# Substitutions in a minibinder against an Lrp/AsnC family regulator

The target is an Lrp/AsnC family transcriptional regulator from the TACK group.

Target sequence: MVVKAYILVTLTPGSERKVCRKIAENEEVVEVSELYGEYDALLQVRVSNLRELDTFITDKIRSLPDVYLTSTMIVAKQYKGDR

Starting binder: GLSFAEIVILVFEQLRENGLVSEENFEQAKAELEAKGGELDYEDVEEIFDKYLGDQAESLLLSFFSFYLNHRDDPDFEEKLERFVERYAEKVNQ

Predicted structure:
Amino acid sequence: MVVKAYILVTLTPGSERKVCRKIAENEEVVEVSELYGEYDALLQVRVSNLRELDTFITDKIRSLPDVYLTSTMIVAKQYKGDR
Amino acid sequence: GLSFAEIVILVFEQLRENGLVSEENFEQAKAELEAKGGELDYEDVEEIFDKYLGDQAESLLLSFFSFYLNHRDDPDFEEKLERFVERYAEKVNQ
């Protein structure tokens, strides 16, 4: 099973570039986008199973001191998604 | 708080209350979850969902884990879990 997820995060103001670059170093991360609005970044993640998703969120994202809120959405179905 | 096994048993209990799993399948799933106890891992849950939930297994597994990862530390987790299963059951019955 391949698990694809999007993770919205909020960050310490001013830390966006530094944190997003660090997050982007992870092999699980397909893309990191800085956002306008209520969330500061969107992570596109791909892992092999749910255990790996949980471990990634806990160990690589929520462990960062500048990350406050995370909201995880597991992809059910993609339309036009070849990117 | 509740152990991982107890949380999954609550999911099956709520599925039974909402008519998505039979009494017989609930009791069998509960027995397997209790037998695993503290050794229950994500792969065990995937297998138990596949065994007892038929065509709904994958949809419910992924929906539940999306809910779980976002809410597992909430003080009102059990109340939110009950509402989550009720809403899921409503979507399946439409």

All structures here are computed, so every effect on binding is a prediction rather than a measurement.

## Arginine 72 to serine

Following the substitution of arginine 72 to serine, the binder is predicted to bind less tightly than the baseline, the starting design. Arg72 sits in a binder loop and forms a salt bridge with the target's Asp54. Serine has neither the charge nor the reach for that, and the design finds no reliable pose.

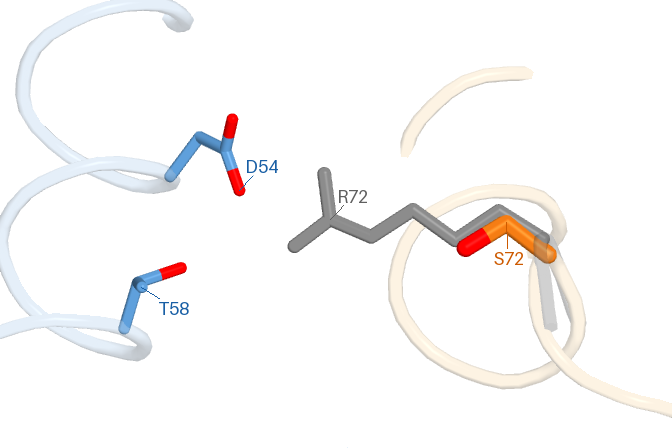
Arginine 72 to serine near target Asp54 and Thr58, with the old side chain gray, the new one orange and target residues blue. Dashes in these pictures mark polar contacts in a single prediction; only those that persist from model to model count as bonds in the text.

## Arginine 72 to tryptophan

With arginine 72 changed to tryptophan, the predicted interaction is strongly disfavoured. The large, neutral ring cannot replace the salt bridge to target Asp54, and the placement is again uncertain. Charge probably matters more here than bulk.

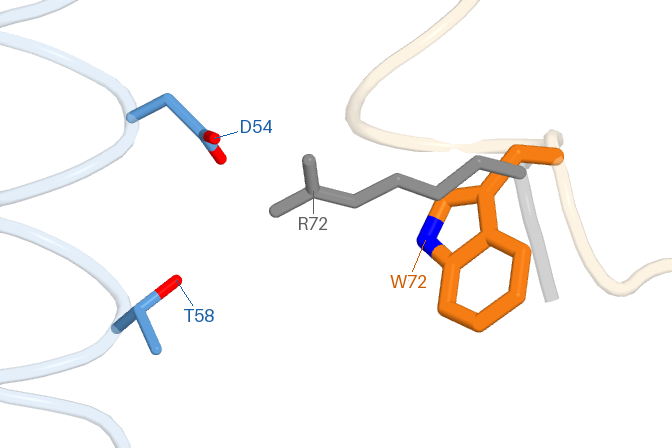
Arginine 72 to tryptophan, beside target Asp54 and Thr58.

## Tyrosine 42 to phenylalanine, arginine 72 to histidine

The binder bearing tyrosine 42 to phenylalanine and arginine 72 to histidine is expected to engage the target far less tightly. Tyr42, on the binder's third helix, lies against target Leu50, Arg51 and Asp54 and hydrogen-bonds to the aspartate. Phenylalanine lacks the hydroxyl and histidine is mostly neutral, so both polar links to Asp54 are at risk. With no dependable pose, I cannot divide the blame.

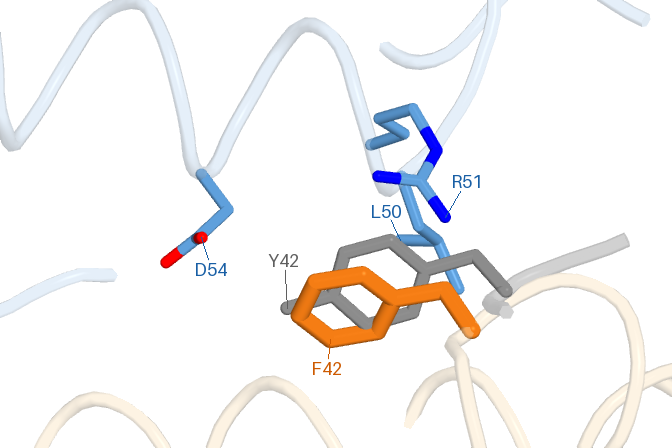
Tyrosine 42 to phenylalanine, with target Leu50, Arg51 and Asp54.

## Glycine 1 to serine, glutamate 13 to aspartate, glycine 38 to aspartate

The computed outcome of glycine 1 to serine, glutamate 13 to aspartate and glycine 38 to aspartate is no real change in binding. These positions, in the binder's loops and first helix, make no lasting contact with the target before or after. The baseline stays.

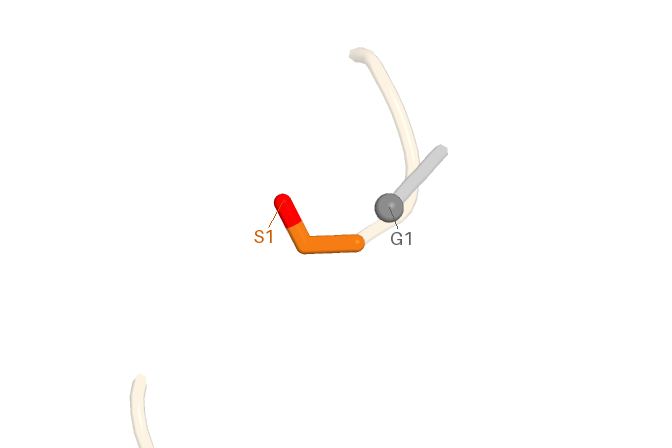
Glycine 1 to serine, with no target residue near enough to draw.

## Phenylalanine 65 to tryptophan

After phenylalanine 65 to tryptophan, predicted binding is much weaker. Phe65, on the binder's fourth helix, rests against target Leu50. Tryptophan is also aromatic but larger, and the design has no convincing pose, which suggests that space here is limited.

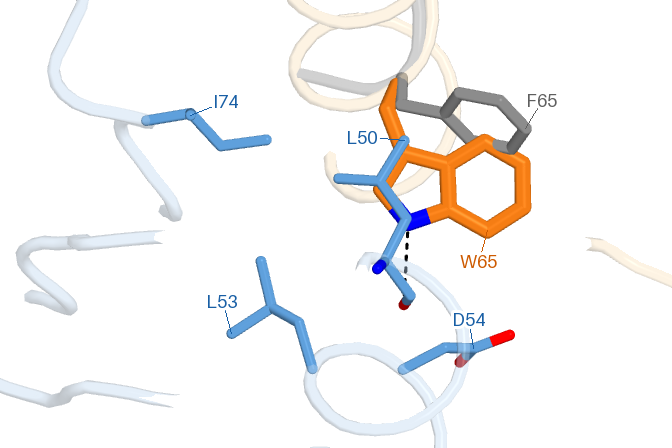
Phenylalanine 65 to tryptophan, among target Leu50, Leu53, Asp54 and Ile74.

## Leucine 61 to histidine, leucine 62 to proline

In the variant with leucine 61 to histidine and leucine 62 to proline, the modelled interaction is disfavoured. Both leucines reach from the fourth helix to cover target Leu50. Histidine brings polarity to that greasy patch and proline tends to break helices, so either could explain why the complex no longer settles.

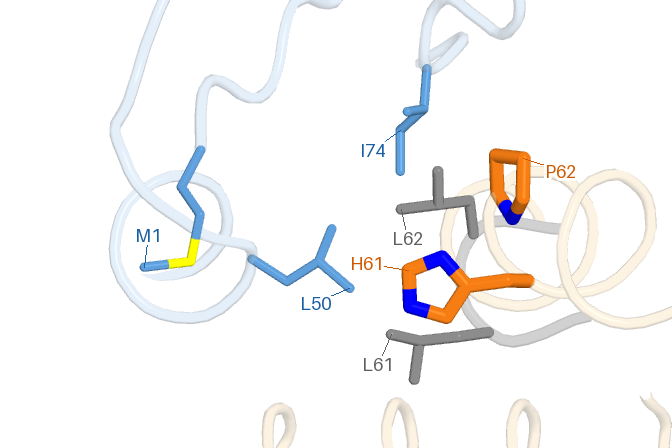
Leucine 61 to histidine and leucine 62 to proline, near target Met1, Leu50 and Ile74.

## Leucine 62 to methionine

The binder carrying leucine 62 to methionine is predicted to engage the target about as tightly as the baseline. Methionine meets target Leu50 as leucine does, so a flexible hydrophobic chain of similar size seems acceptable. With nothing gained, Leu62 stays.

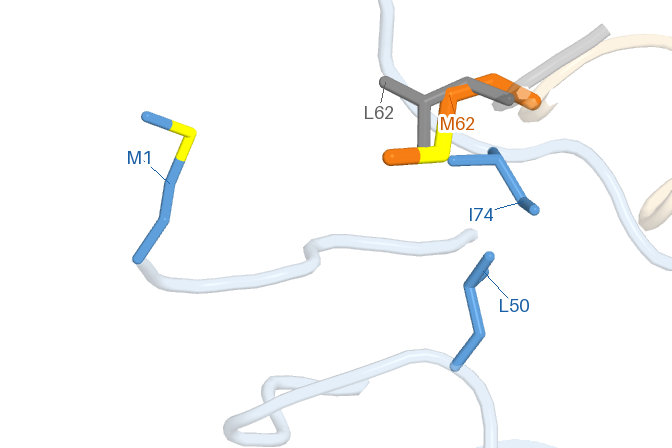
Leucine 62 to methionine, near target Met1, Leu50 and Ile74.

## Asparagine 70 to glutamate, arginine 72 to valine

The predicted outcome of asparagine 70 to glutamate and arginine 72 to valine is a large loss of binding. Asn70, on the binder's fourth helix, hydrogen-bonds to the backbone of Thr72 in a target strand. Glutamate lacks the amide's donor group, and valine cannot pair with target Asp54. No trustworthy pose emerges, and the two effects cannot be separated.

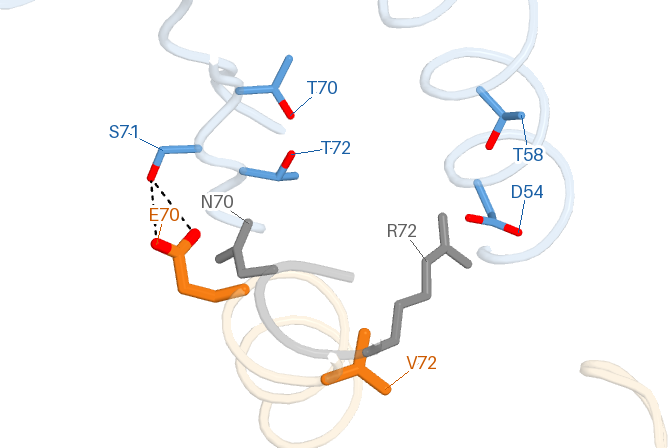
Asparagine 70 to glutamate and arginine 72 to valine, with target Asp54, Thr58, Thr70, Ser71 and Thr72.

## Leucine 69 to serine

Following leucine 69 to serine, the binder is expected to bind less tightly. Leu69 extends from the fourth helix onto Leu53 and Asp54 in a target helix. The pose becomes uncertain, probably because a small polar side chain leaves that surface uncovered.

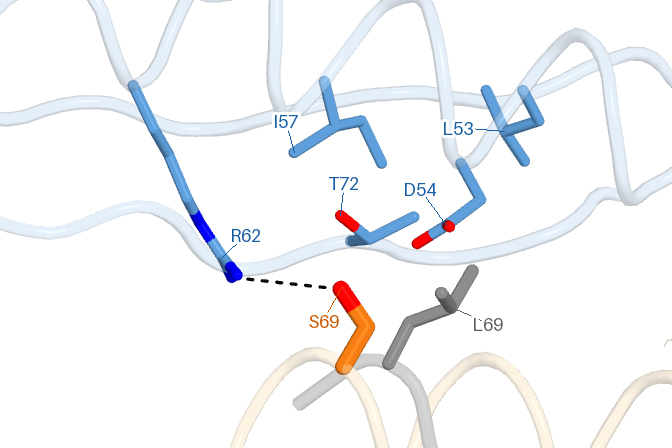
Leucine 69 to serine, with target Leu53, Asp54, Ile57, Arg62 and Thr72.

## Phenylalanine 65 to glycine

With phenylalanine 65 changed to glycine, the predicted interaction is strongly favoured, and this design becomes the baseline. The ring's packing against target Leu50 is gone, and Gly65 only grazes Leu50 and Ile74. Glycine usually costs helix stability, so I infer, as with tryptophan, that the site is crowded: removing the ring may let the fourth helix sit better on the target.

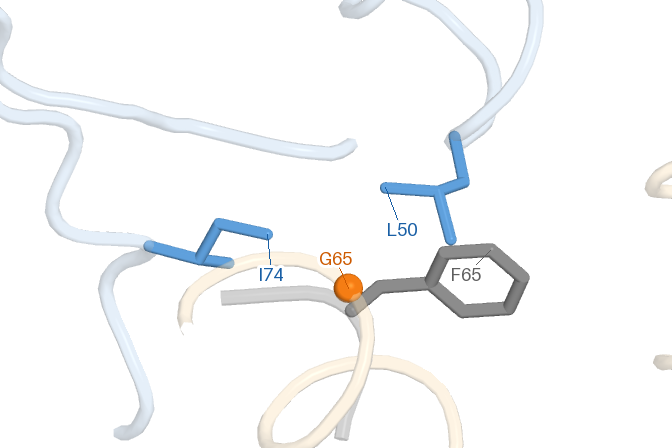
Phenylalanine 65 to glycine, beside target Leu50 and Ile74.

## Tyrosine 42 to tryptophan, leucine 62 to isoleucine

The binder bearing tyrosine 42 to tryptophan and leucine 62 to isoleucine is predicted to engage the target far less tightly than the Gly65 baseline. Trp42 keeps the packing on target Leu50, Arg51 and Asp54, and a hydrogen bond to Asp54. Leu62 in this baseline only brushes target Met1, Val3 and Ile74, whereas Ile62 settles against Ile74. Binder Leu69 also gains contact with target Ile57, and binder Arg72 a hydrogen bond to target Thr58. These contacts do not explain the loss, and neither substitution is tried alone.

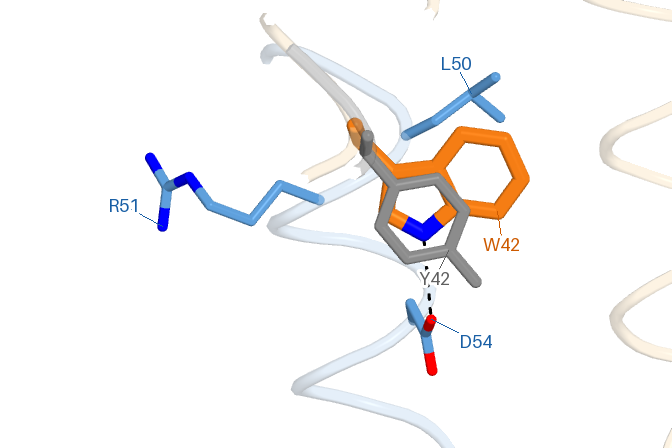
Tyrosine 42 to tryptophan, with target Leu50, Arg51 and Asp54.

## Glycine 65 to glutamine

The computed outcome of glycine 65 to glutamine is a large loss of binding. Glutamine presses against target Leu50 and Ile74, which glycine only skims, and hydrogen-bonds to the Leu50 backbone. Binder Ser66 moves its hydrogen bond from the backbone of target Thr72 to that of Ile74, and binder Arg72 gains one to target Thr58. That rearrangement suggests the side chain displaces the helix, consistent with glycine outdoing every larger residue tried here.

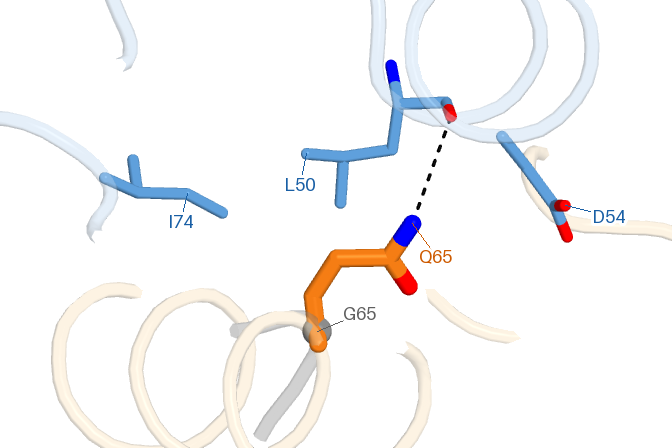
Glycine 65 to glutamine, with target Leu50, Asp54 and Ile74.

## Glutamate 43 to aspartate, arginine 72 to lysine

After glutamate 43 to aspartate and arginine 72 to lysine, predicted binding is weaker. Both salt bridges survive, from position 43 on the binder's third helix to target Arg51, and from position 72 to target Asp54. Lysine even avoids arginine's close approach to the like-charged target Arg62. The contacts leave the result unexplained, though either shorter side chain may pair with poorer geometry.

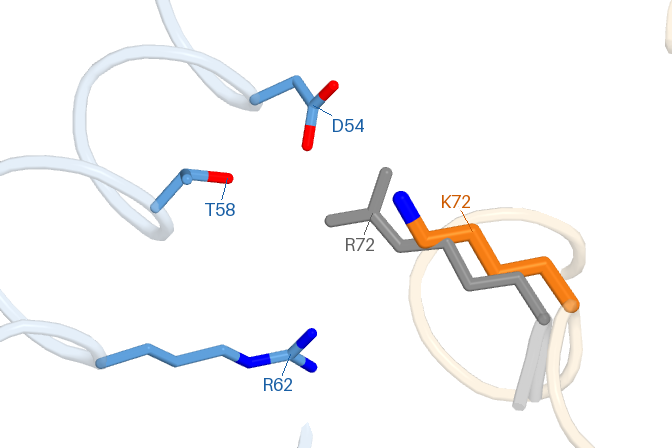
Arginine 72 to lysine, with target Asp54, Thr58 and Arg62.

## Phenylalanine 64 to tryptophan, arginine 87 to glutamate

Under the variant combining phenylalanine 64 to tryptophan with arginine 87 to glutamate, the modelled interaction is favoured, and both substitutions enter the baseline. Neither position, on the binder's fourth and fifth helices respectively, holds a steady contact with the target before or after. Any effect is presumably indirect, perhaps through the binder's own packing or charge, and I cannot assign it to either one.

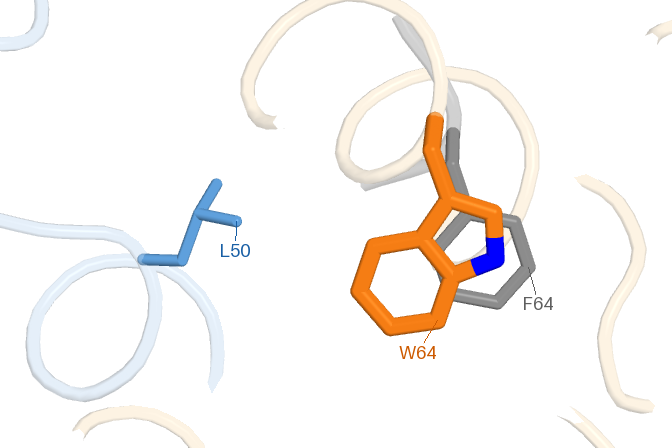
Phenylalanine 64 to tryptophan, with target Leu50.

## Valine 21 to isoleucine

The binder carrying valine 21 to isoleucine is expected to engage the target about as tightly as the baseline. This is a conservative change in a binder loop away from the interface, and Val21 is retained.

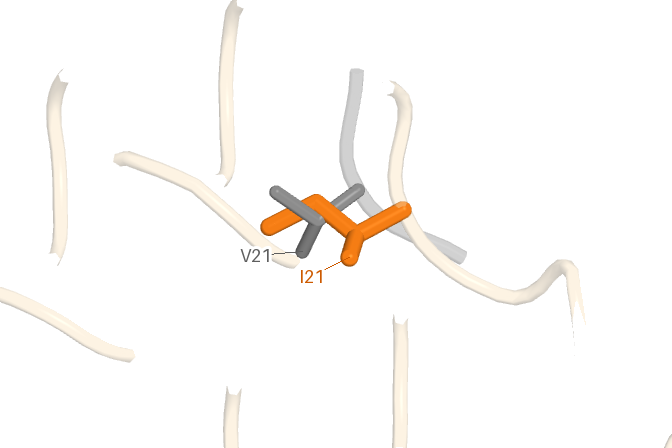
Valine 21 to isoleucine, with no target residue within drawing range.

## Aspartate 55 to glutamate, serine 59 to aspartate, serine 66 to arginine

The predicted outcome of aspartate 55 to glutamate, serine 59 to aspartate and serine 66 to arginine is a gain in binding, and all three are kept. Binder positions 55, in a loop, and 59, on the fourth helix, stay clear of the target. Ser66 hydrogen-bonds to the backbone of target Thr72 and touches Ile74; Arg66 gives up that bond and lies along both Met73 and Ile74. Its long aliphatic stem plausibly suits this hydrophobic strand, but no design isolates its contribution.

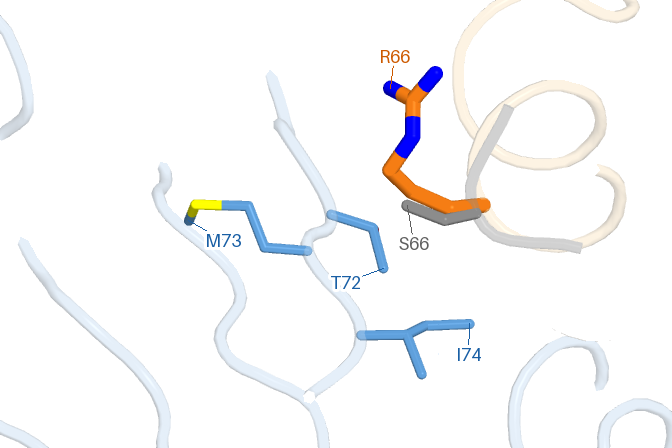
Serine 66 to arginine, along target Thr72, Met73 and Ile74.

## The resulting binder

That design is the best overall, with a confidently modelled interface and predicted binding far above the start. It differs from the starting binder at Glu55, Asp59, Trp64, Gly65, Arg66 and Glu87.

Final binder: GLSFAEIVILVFEQLRENGLVSEENFEQAKAELEAKGGELDYEDVEEIFDKYLGEQAEDLLLSWGRFYLNHRDDPDFEEKLERFVEEYAEKVNQ

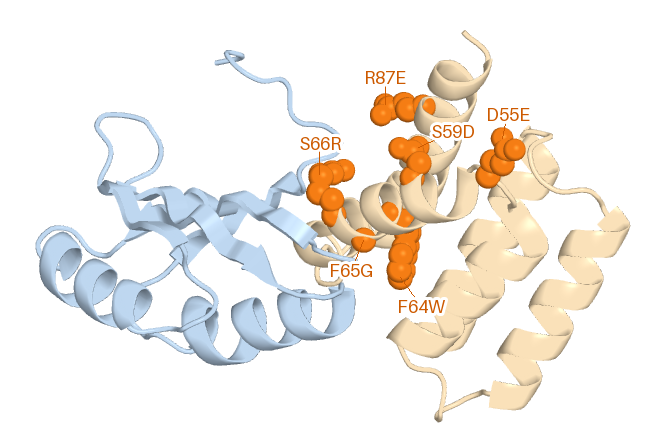
The final complex, with the target pale blue, the binder pale orange and side chains that differ from the start as orange spheres.

## What this target wants

The predictions favor a binder that covers target Leu50 and Leu53 with aliphatic side chains: leucine at binder positions 61 and 69, and leucine or methionine at 62. Position 65, in the middle of that face, does best as glycine; phenylalanine, tryptophan and glutamine all fare much worse, even when they add contacts.

Around this patch, the models favor binder Tyr42 and Arg72 converging on target Asp54, and binder Glu43 pairing with target Arg51. Arg72 also hydrogen-bonds to target Thr58 in the final complex, and every design replacing it does worse despite its proximity to target Arg62. Along the target's strand, the preferred arrangement has binder Asn70 bonded to the Thr72 backbone and Arg66 across Met73 and Ile74, although the evidence for these, as for Tyr42, Glu43 and Leu61, comes from combined substitutions.

On these predictions, the things to avoid are bulk at binder position 65, a neutral residue at 72, and polar or helix-breaking replacements for the interface leucines.